Client: What is the starting design, and how does it sit on its target?

Consultant: It is an 82-residue minibinder against the transcription antitermination protein NusB from Xanthomonas campestris pv. campestris. All structures and binding effects here are computed rather than measured.

Client: The target sequence is: MSKPGGHARHGRRDGIDPVLRSRARRRALQAVYAWQIAGGFAKQVIAQFAHEQAHEVADLAYFESLVEGVLSNRSELDTALTPYLDRGVEEVDAIERAVLRLAAYELLYRQDVPYRVVINEAIETAKRFGSEHGHTYVNGVLDRAAVEWRKMESGASGA

The starting binder is: MKITPENIEEIEKELIKKAKEKIKNEEDLKKLLIGVAIFASGLLDQAFDPKQRKNRKRYKKRMKKFHKIGKEIARRLKEEEQ

The predicted pose of the binder on its target:
Amino acid sequence: MSKPGGHARHGRRDGIDPVLRSRARRRALQAVYAWQIAGGFAKQVIAQFAHEQAHEVADLAYFESLVEGVLSNRSELDTALTPYLDRGVEEVDAIERAVLRLAAYELLYRQDVPYRVVINEAIETAKRFGSEHGHTYVNGVLDRAAVEWRKMESGASGA
Amino acid sequence: MKITPENIEEIEKELIKKAKEKIKNEEDLKKLLIGVAIFASGLLDQAFDPKQRKNRKRYKKRMKKFHKIGKEIARRLKEEEQ
């Protein structure tokens, strides 16, 4: 009936379903983008998304951890991103800005997620929503940041 | 509120109408801001849908429009809290 499709172990190691995580990231991006518009009303925006998504077979816990993580650490995330940007964080287009903030959170605070997964997901999102060259910009920023933020994961091989 | 290809224009017209009103009530203005933000993120979800590839540019243009509307409402709300 539903689309069980492939296998849960396709491209994963620890029982985490990549499809559900990808959907949770997309929902988190929506929430972060809405938060960027709404300003100081983040909790109301998050509550609206969580309520409307309660019927989804998405990873709600992952969604909530991403959104709360970005919003609680905005200042630290923006500071960490700034050396890799060619302009101020608030001068980056809103979609790319949301993509970068979300990816930065995962790279810095979710060491359980491989950095290549984070970057690939961010690039795919930027391709669909961003400016014509936005995904290239996002890729360049995150590739350079990951060298520093994920040294242990990539340092031995230069990866 | 679910944003679908079928209801986008109706919701858009209602939000634009409300954004042009001189709302002074802080709670009403806050509700409008949240509604604008949710609508803009719903356009994002629609632009992400592969079935809506033909409409992607239209949705992105509307997202930019509502981003600006939301920023203006947020500015008004900060002035009211002064």

Consultant: The binder's second helix runs across a largely helical target surface, from Phe41 at one end to Arg26 and Phe129 at the other. Its third helix lies alongside, touching target Tyr33, Ile37 and Ile95. Each variant is compared with the baseline, the best design up to that point.

Client: Binder Asp45, in the second helix, forms a salt bridge with target Arg26 and rests against Gln30. What does D45E do?

Consultant: The calculation shows no real preference, so Asp45 stays. The longer glutamate still touches Gln30 but pairs with target Arg27 instead. With adjacent arginines available, either acid can apparently find a partner.

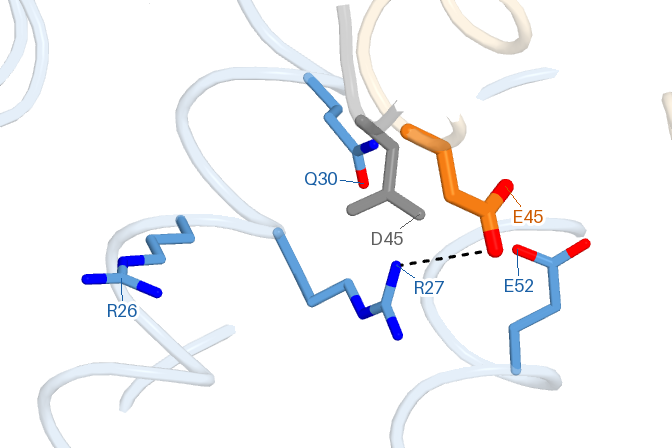
D45E near target Arg26, Arg27 and Gln30, with the old side chain gray, the new one orange and target residues blue. In every panel, a dashed line is a polar contact in that particular model; only those that persist from model to model count as bonds in the text.

Client: Binder Ile34, in the same helix, packs against target Phe41, Gln44 and Val45. What about I34S?

Consultant: Predicted stability is about the same, and Ile34 remains. Serine only grazes Phe41 and Val45, and binder Ile38 loses its contact with target Gln48. The lost packing seems to count for little.

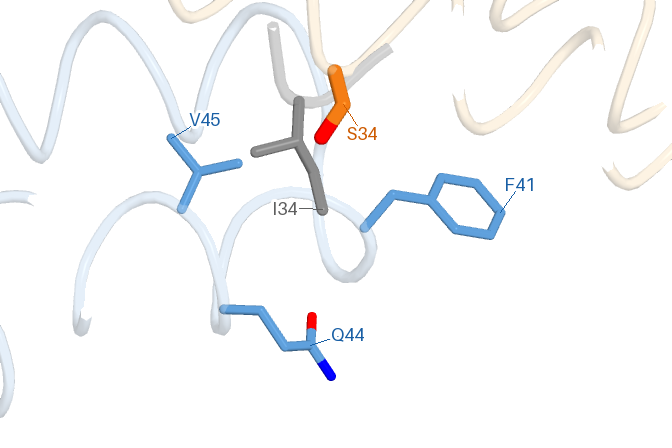
I34S beside target Phe41, Gln44 and Val45.

Client: Binder Ala40 just brushes target Tyr33 and Ile37, while binder Ser41 lies against Gln30 and makes a backbone hydrogen bond with it. How do A40L and S41F fare together?

Consultant: The pair is strongly disfavored by the calculation, which finds no reliable binding arrangement. Two larger side chains in the middle of the helix may hold it off the target, though their effects cannot be separated here.

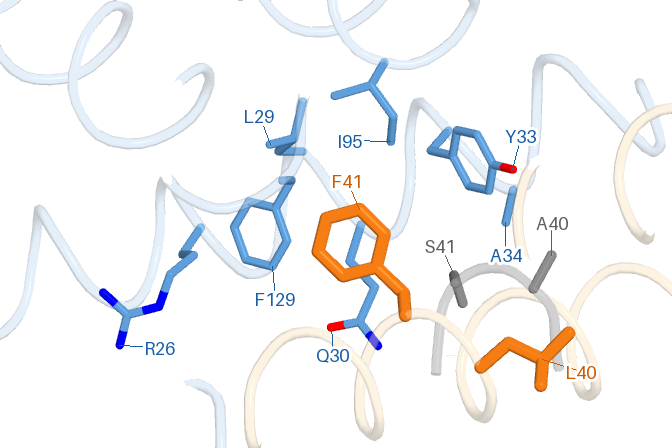
S41F and A40L with target Gln30, Tyr33 and Ala34.

Client: In the third helix, binder Arg56 leans on target Arg128. What happens with R56K?

Consultant: It is neither favored nor disfavored, so the baseline stands. Lysine keeps that contact and adds a hydrogen bond to the Arg128 backbone, while binder Met1 loses its bond to target Glu52. Either long, basic side chain seems adequate.

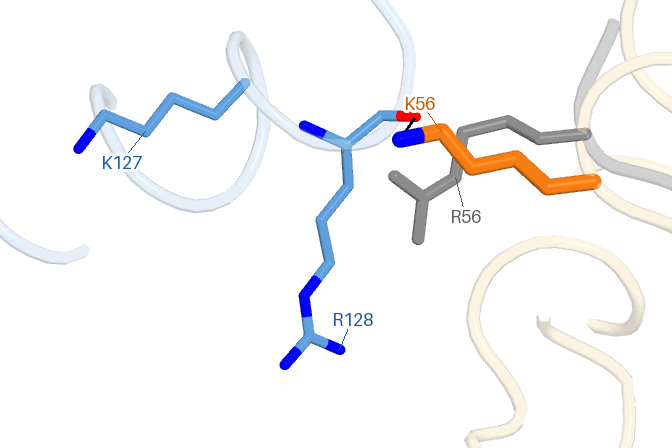
R56K near target Lys127 and Arg128.

Client: Further along that helix, binder Gly70 hardly reaches target Ile37. And G70Y?

Consultant: That is predicted to destabilize the complex severely, leaving no dependable model of the bound state. Glycine probably allows a close approach that an aromatic ring would obstruct.

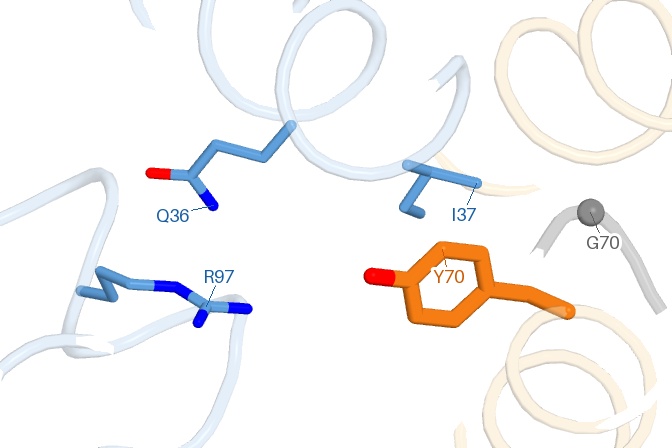
G70Y with target Gln36, Ile37 and Arg97.

Client: Back in the second helix, binder Ala47 touches target Phe129. What does A47I bring?

Consultant: It is predicted to stabilize the complex and enters the baseline. Isoleucine reaches both Phe129 and Arg128, plausibly filling space against the ring and the arginine's nonpolar stem. Binder Asp45 also gains a hydrogen bond to target Gln30, and binder Lys60 shifts its hydrogen bond from the backbone of target Gly130 to that of Arg128.

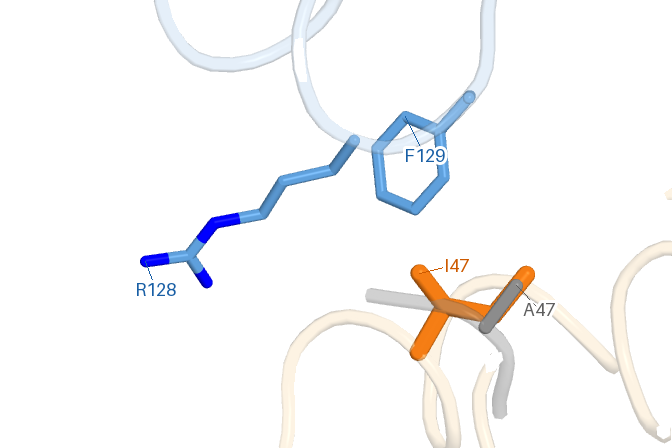
A47I against target Arg128 and Phe129.

Client: Binder Lys30, in the second helix, lies on target Phe41, and binder Pro50, in a loop, has no lasting target contact. What if K30R and P50E come together?

Consultant: The calculation disfavors them heavily and cannot place the binder with confidence. Losing proline might loosen the turn between the helices, or arginine might sit badly, but this variant cannot say which.

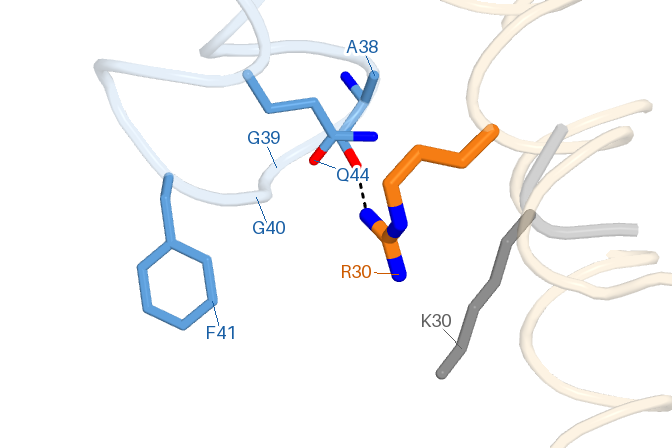
K30R near target Phe41 and Gln44.

Client: Binder Phe48 packs on target Arg26 and Phe129, and binder Met63, in the third helix, on Tyr33 and Ile95. How about F48M with M63F?

Consultant: The combination is predicted to destabilize the complex. Met48 keeps the old partners and adds packing and a backbone hydrogen bond with Arg128, while Phe63 retains Tyr33 and Ile95. However, binder Leu44 and Asp45 lose contacts with target Gln30. That rearrangement may be the cost, though neither substitution can be singled out.

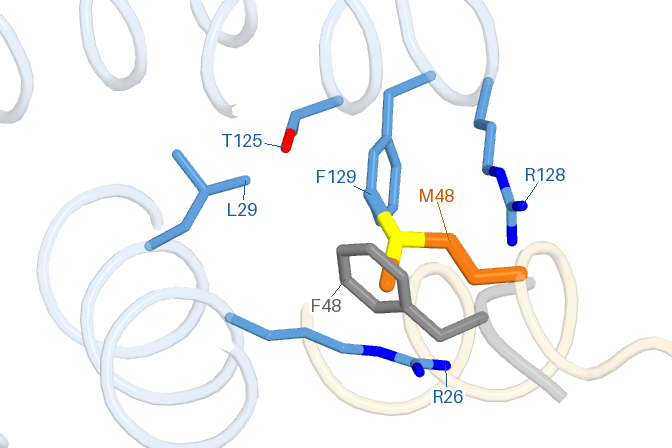
F48M among target Arg26, Arg128 and Phe129.

Client: Binder Met1, at the chain's start, makes a backbone hydrogen bond with target Glu52. What is the result of M1Q?

Consultant: It is sharply disfavored by the calculation. The binder sits differently, and glutamine has no consistent target contact. The contacts do not explain so large an effect, since the same bond disappears with I34S and R56K at no evident cost.

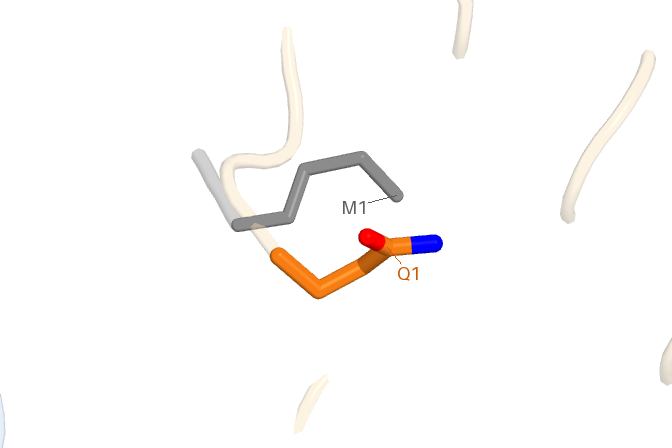
M1Q, with the old binder laid onto the new pose and no target residue close enough to draw.

Client: Binder Leu44, in the second helix, nestles against target Gln30 and Phe129. What does L44R do?

Consultant: A large destabilization is predicted, with no credible bound arrangement. The surroundings include target Leu29, Tyr33 and Ile95, so arginine would probably bury a charge in a mostly nonpolar hollow.

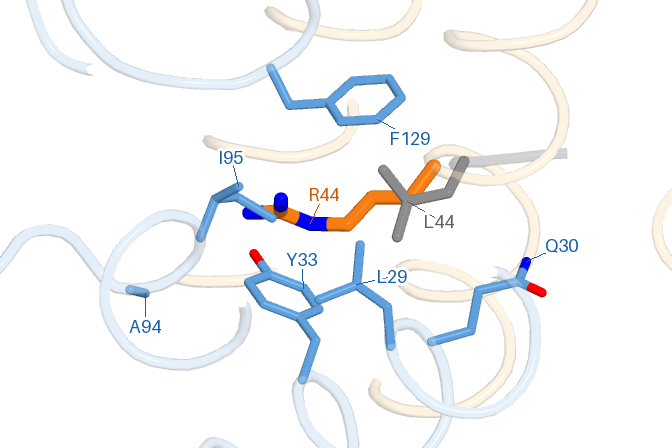
L44R laid onto the earlier design's pose, among target Leu29, Gln30, Tyr33, Ile95 and Phe129.

Client: Binder Leu33, in the second helix, contacts target Ala38 and Phe41. Binder His67, in the third, contacts Tyr33, Ile37 and Ala94. What about L33W plus H67N?

Consultant: Together they are strongly disfavored. The binder moves, leaving Trp33 on Phe41 and Gln44, and Asn67 on Ala38. Tryptophan's bulk or the loss of histidine's packing could each contribute.

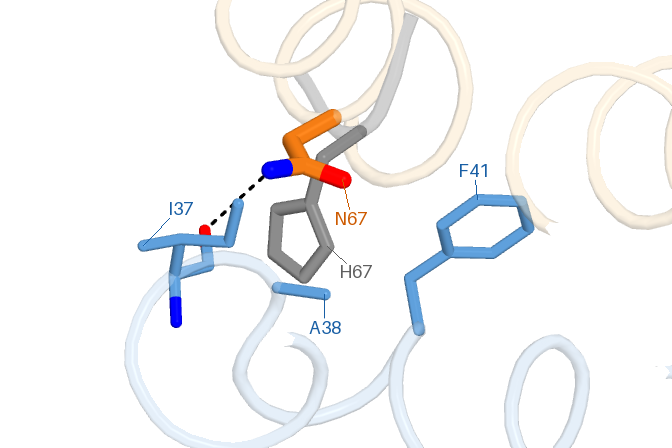
H67N near target Ile37, Ala38 and Phe41, with the old binder laid onto the new pose.

Client: Binder Lys2, in the opening loop, makes no sustained contact with the target. Does K2L matter?

Consultant: It leaves predicted stability essentially unchanged and is not kept. Leucine finds no regular partner either, as expected for a position outside the interface.

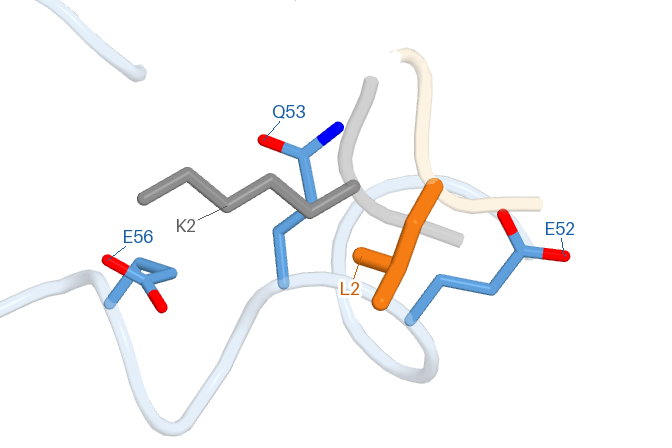
K2L with target Glu52, Gln53 and Glu56.

Client: What about L33F alone, replacing the binder leucine that touches target Ala38 and Phe41?

Consultant: The calculation disfavors it by a wide margin. Phenylalanine keeps Phe41 but loses Ala38. Binder Ile38 also parts from target Val45, and binder His67 from Tyr33 and Ala94. A ring here seems to disturb the seating of both helices, which would fit the tryptophan variant too.

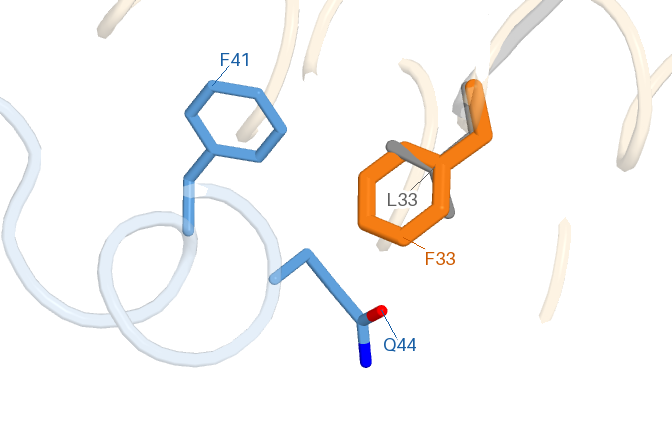
L33F beside target Phe41 and Gln44, with the old binder laid onto the new pose.

Client: Binder Phe48, at the end of the second helix, still lies against target Arg26 and Phe129. How does F48A fare?

Consultant: This substitution is favored by the calculation and joins A47I in the baseline. Alanine still touches Phe129 and makes a backbone hydrogen bond with Arg128, while binder Lys60 regains its bond to the target Gly130 backbone. Removing the ring may let this end settle more comfortably. Methionine made the Arg128 bond too, but its effect is entangled with M63F.

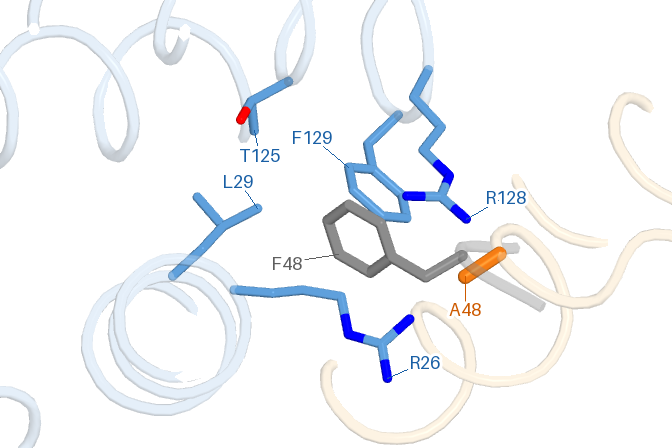
F48A with target Arg26, Arg128 and Phe129.

Client: Suppose K30R is paired with A40L. Binder Lys30 rests on target Phe41, and binder Ala40 skims Tyr33 and Ile37.

Consultant: The complex is predicted to be greatly destabilized. Arg30 keeps Phe41 and Leu40 now packs on Tyr33, but binder Met63 loses a backbone hydrogen bond it has been making with that tyrosine. Crowding by leucine is plausible, although both substitutions have so far appeared only in pairs.

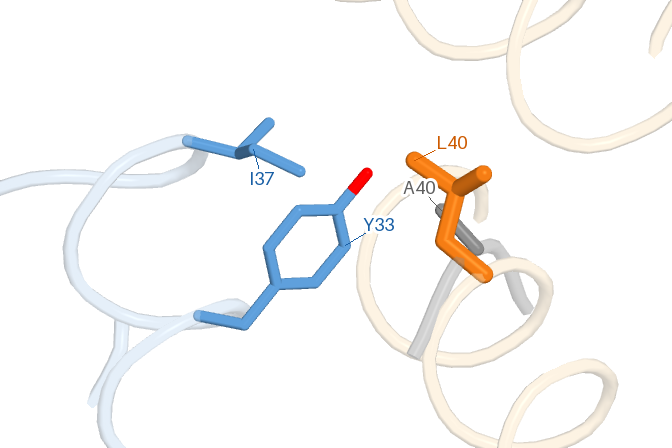
A40L next to target Tyr33 and Ile37.

Client: And A40L with I34K? In this baseline binder Ile34 packs on target Phe41, and Ala40 has the same faint contacts.

Consultant: That pair is also heavily disfavored. Lys34 scarcely reaches target Val45, while Leu40 presses on Tyr33 and Ile37. Binder Leu33 loses Phe41, and the Met63 bond to Tyr33 disappears again. Every variant containing Leu40 fares badly, suggesting too little room there, though lysine may add its own penalty.

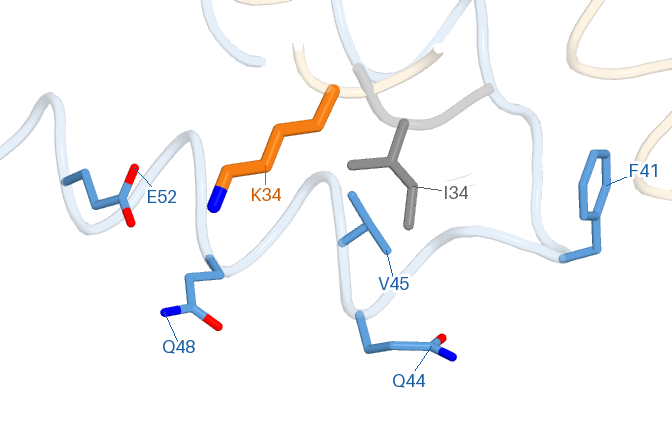
I34K near target Phe41, Gln44 and Val45.

Client: Binder Ser41 now touches target Ala34 and makes its backbone hydrogen bond with Gln30, while binder His67 packs on Ile37 and Ala94. What do S41A and H67E do?

Consultant: They are predicted to stabilize the complex, and both enter the baseline. Ala41 keeps the backbone bond and fits against target Gln30, Tyr33, Ala34 and Phe49. Glu67 packs on Tyr33 and Ile37 and hydrogen-bonds to the tyrosine, whose bond with binder Met63 is lost. A methyl group likely suits the snug, largely nonpolar site, and a carboxylate suits a tyrosine hydroxyl, but the credit cannot be divided.

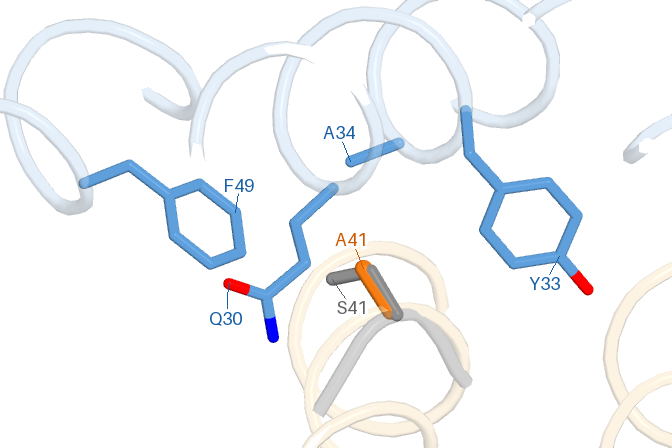
S41A among target Gln30, Tyr33, Ala34 and Phe49.

Client: Binder Lys30 still lies on target Phe41. What does K30R do by itself?

Consultant: The calculation is indifferent, so lysine stays. Arginine rests on Phe41 in its place. This points to P50E and A40L as the likelier problems in the earlier K30R pairs, although the baseline has since changed.

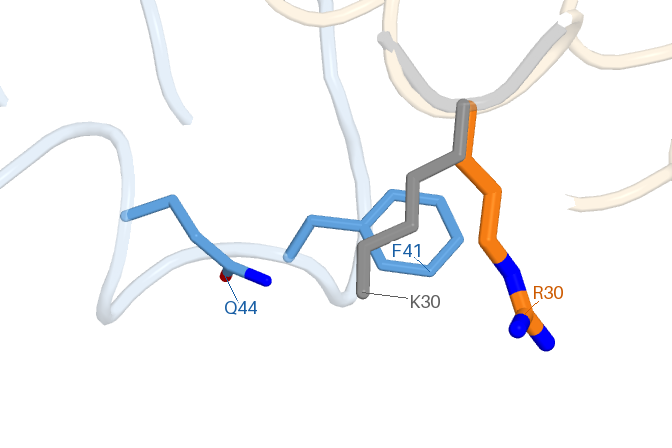
K30R beside target Phe41 and Gln44.

Client: Which design is best overall?

Consultant: The one carrying S41A, A47I, F48A and H67E. It is strongly favored over the start, and its interface is modelled with confidence. Its sequence is: MKITPENIEEIEKELIKKAKEKIKNEEDLKKLLIGVAIFAAGLLDQIADPKQRKNRKRYKKRMKKFEKIGKEIARRLKEEEQ

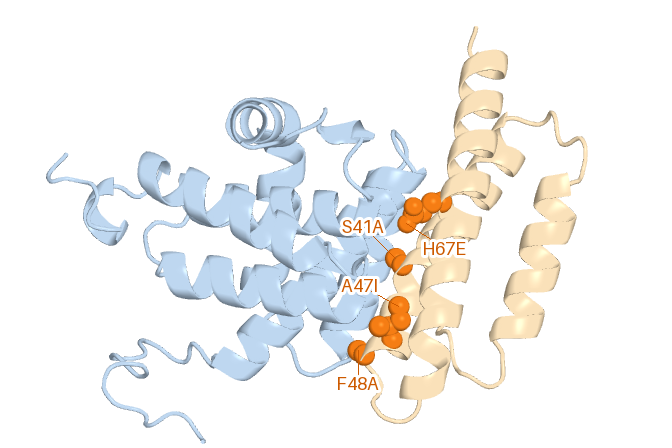
The whole final complex, with the target pale blue, the binder pale orange and the side chains that differ from the start as orange spheres.

Client: So what does this target want from a binder?

Consultant: The predictions favor a close-fitting second helix with aliphatic side chains: binder Leu33 against target Ala38 and Phe41, Leu44 against Leu29, Ile95 and Phe129, and Ile47 against Arg128 and Phe129. Small residues are preferred around them, with alanine at binder position 48 and probably at 40 and 41, and glycine at 70 in the third helix.

Polar contacts complete the modelled interface. An acid at binder position 45 meets target Arg26 or Arg27, binder Lys60 bonds to the backbone of Arg128 and Gly130, and binder Lys64 pairs with Asp93. Binder Glu67 bonds to target Tyr33, though it is favored only in a pair with Ala41. Binder positions 30 and 56 accept lysine or arginine, and position 34 tolerates serine.

The predictions argue against aromatic rings at binder positions 33 and 70, arginine at 44, and probably extra bulk at 40. They also favor keeping binder Met1 and, less certainly, Pro50, for reasons the contacts leave unclear.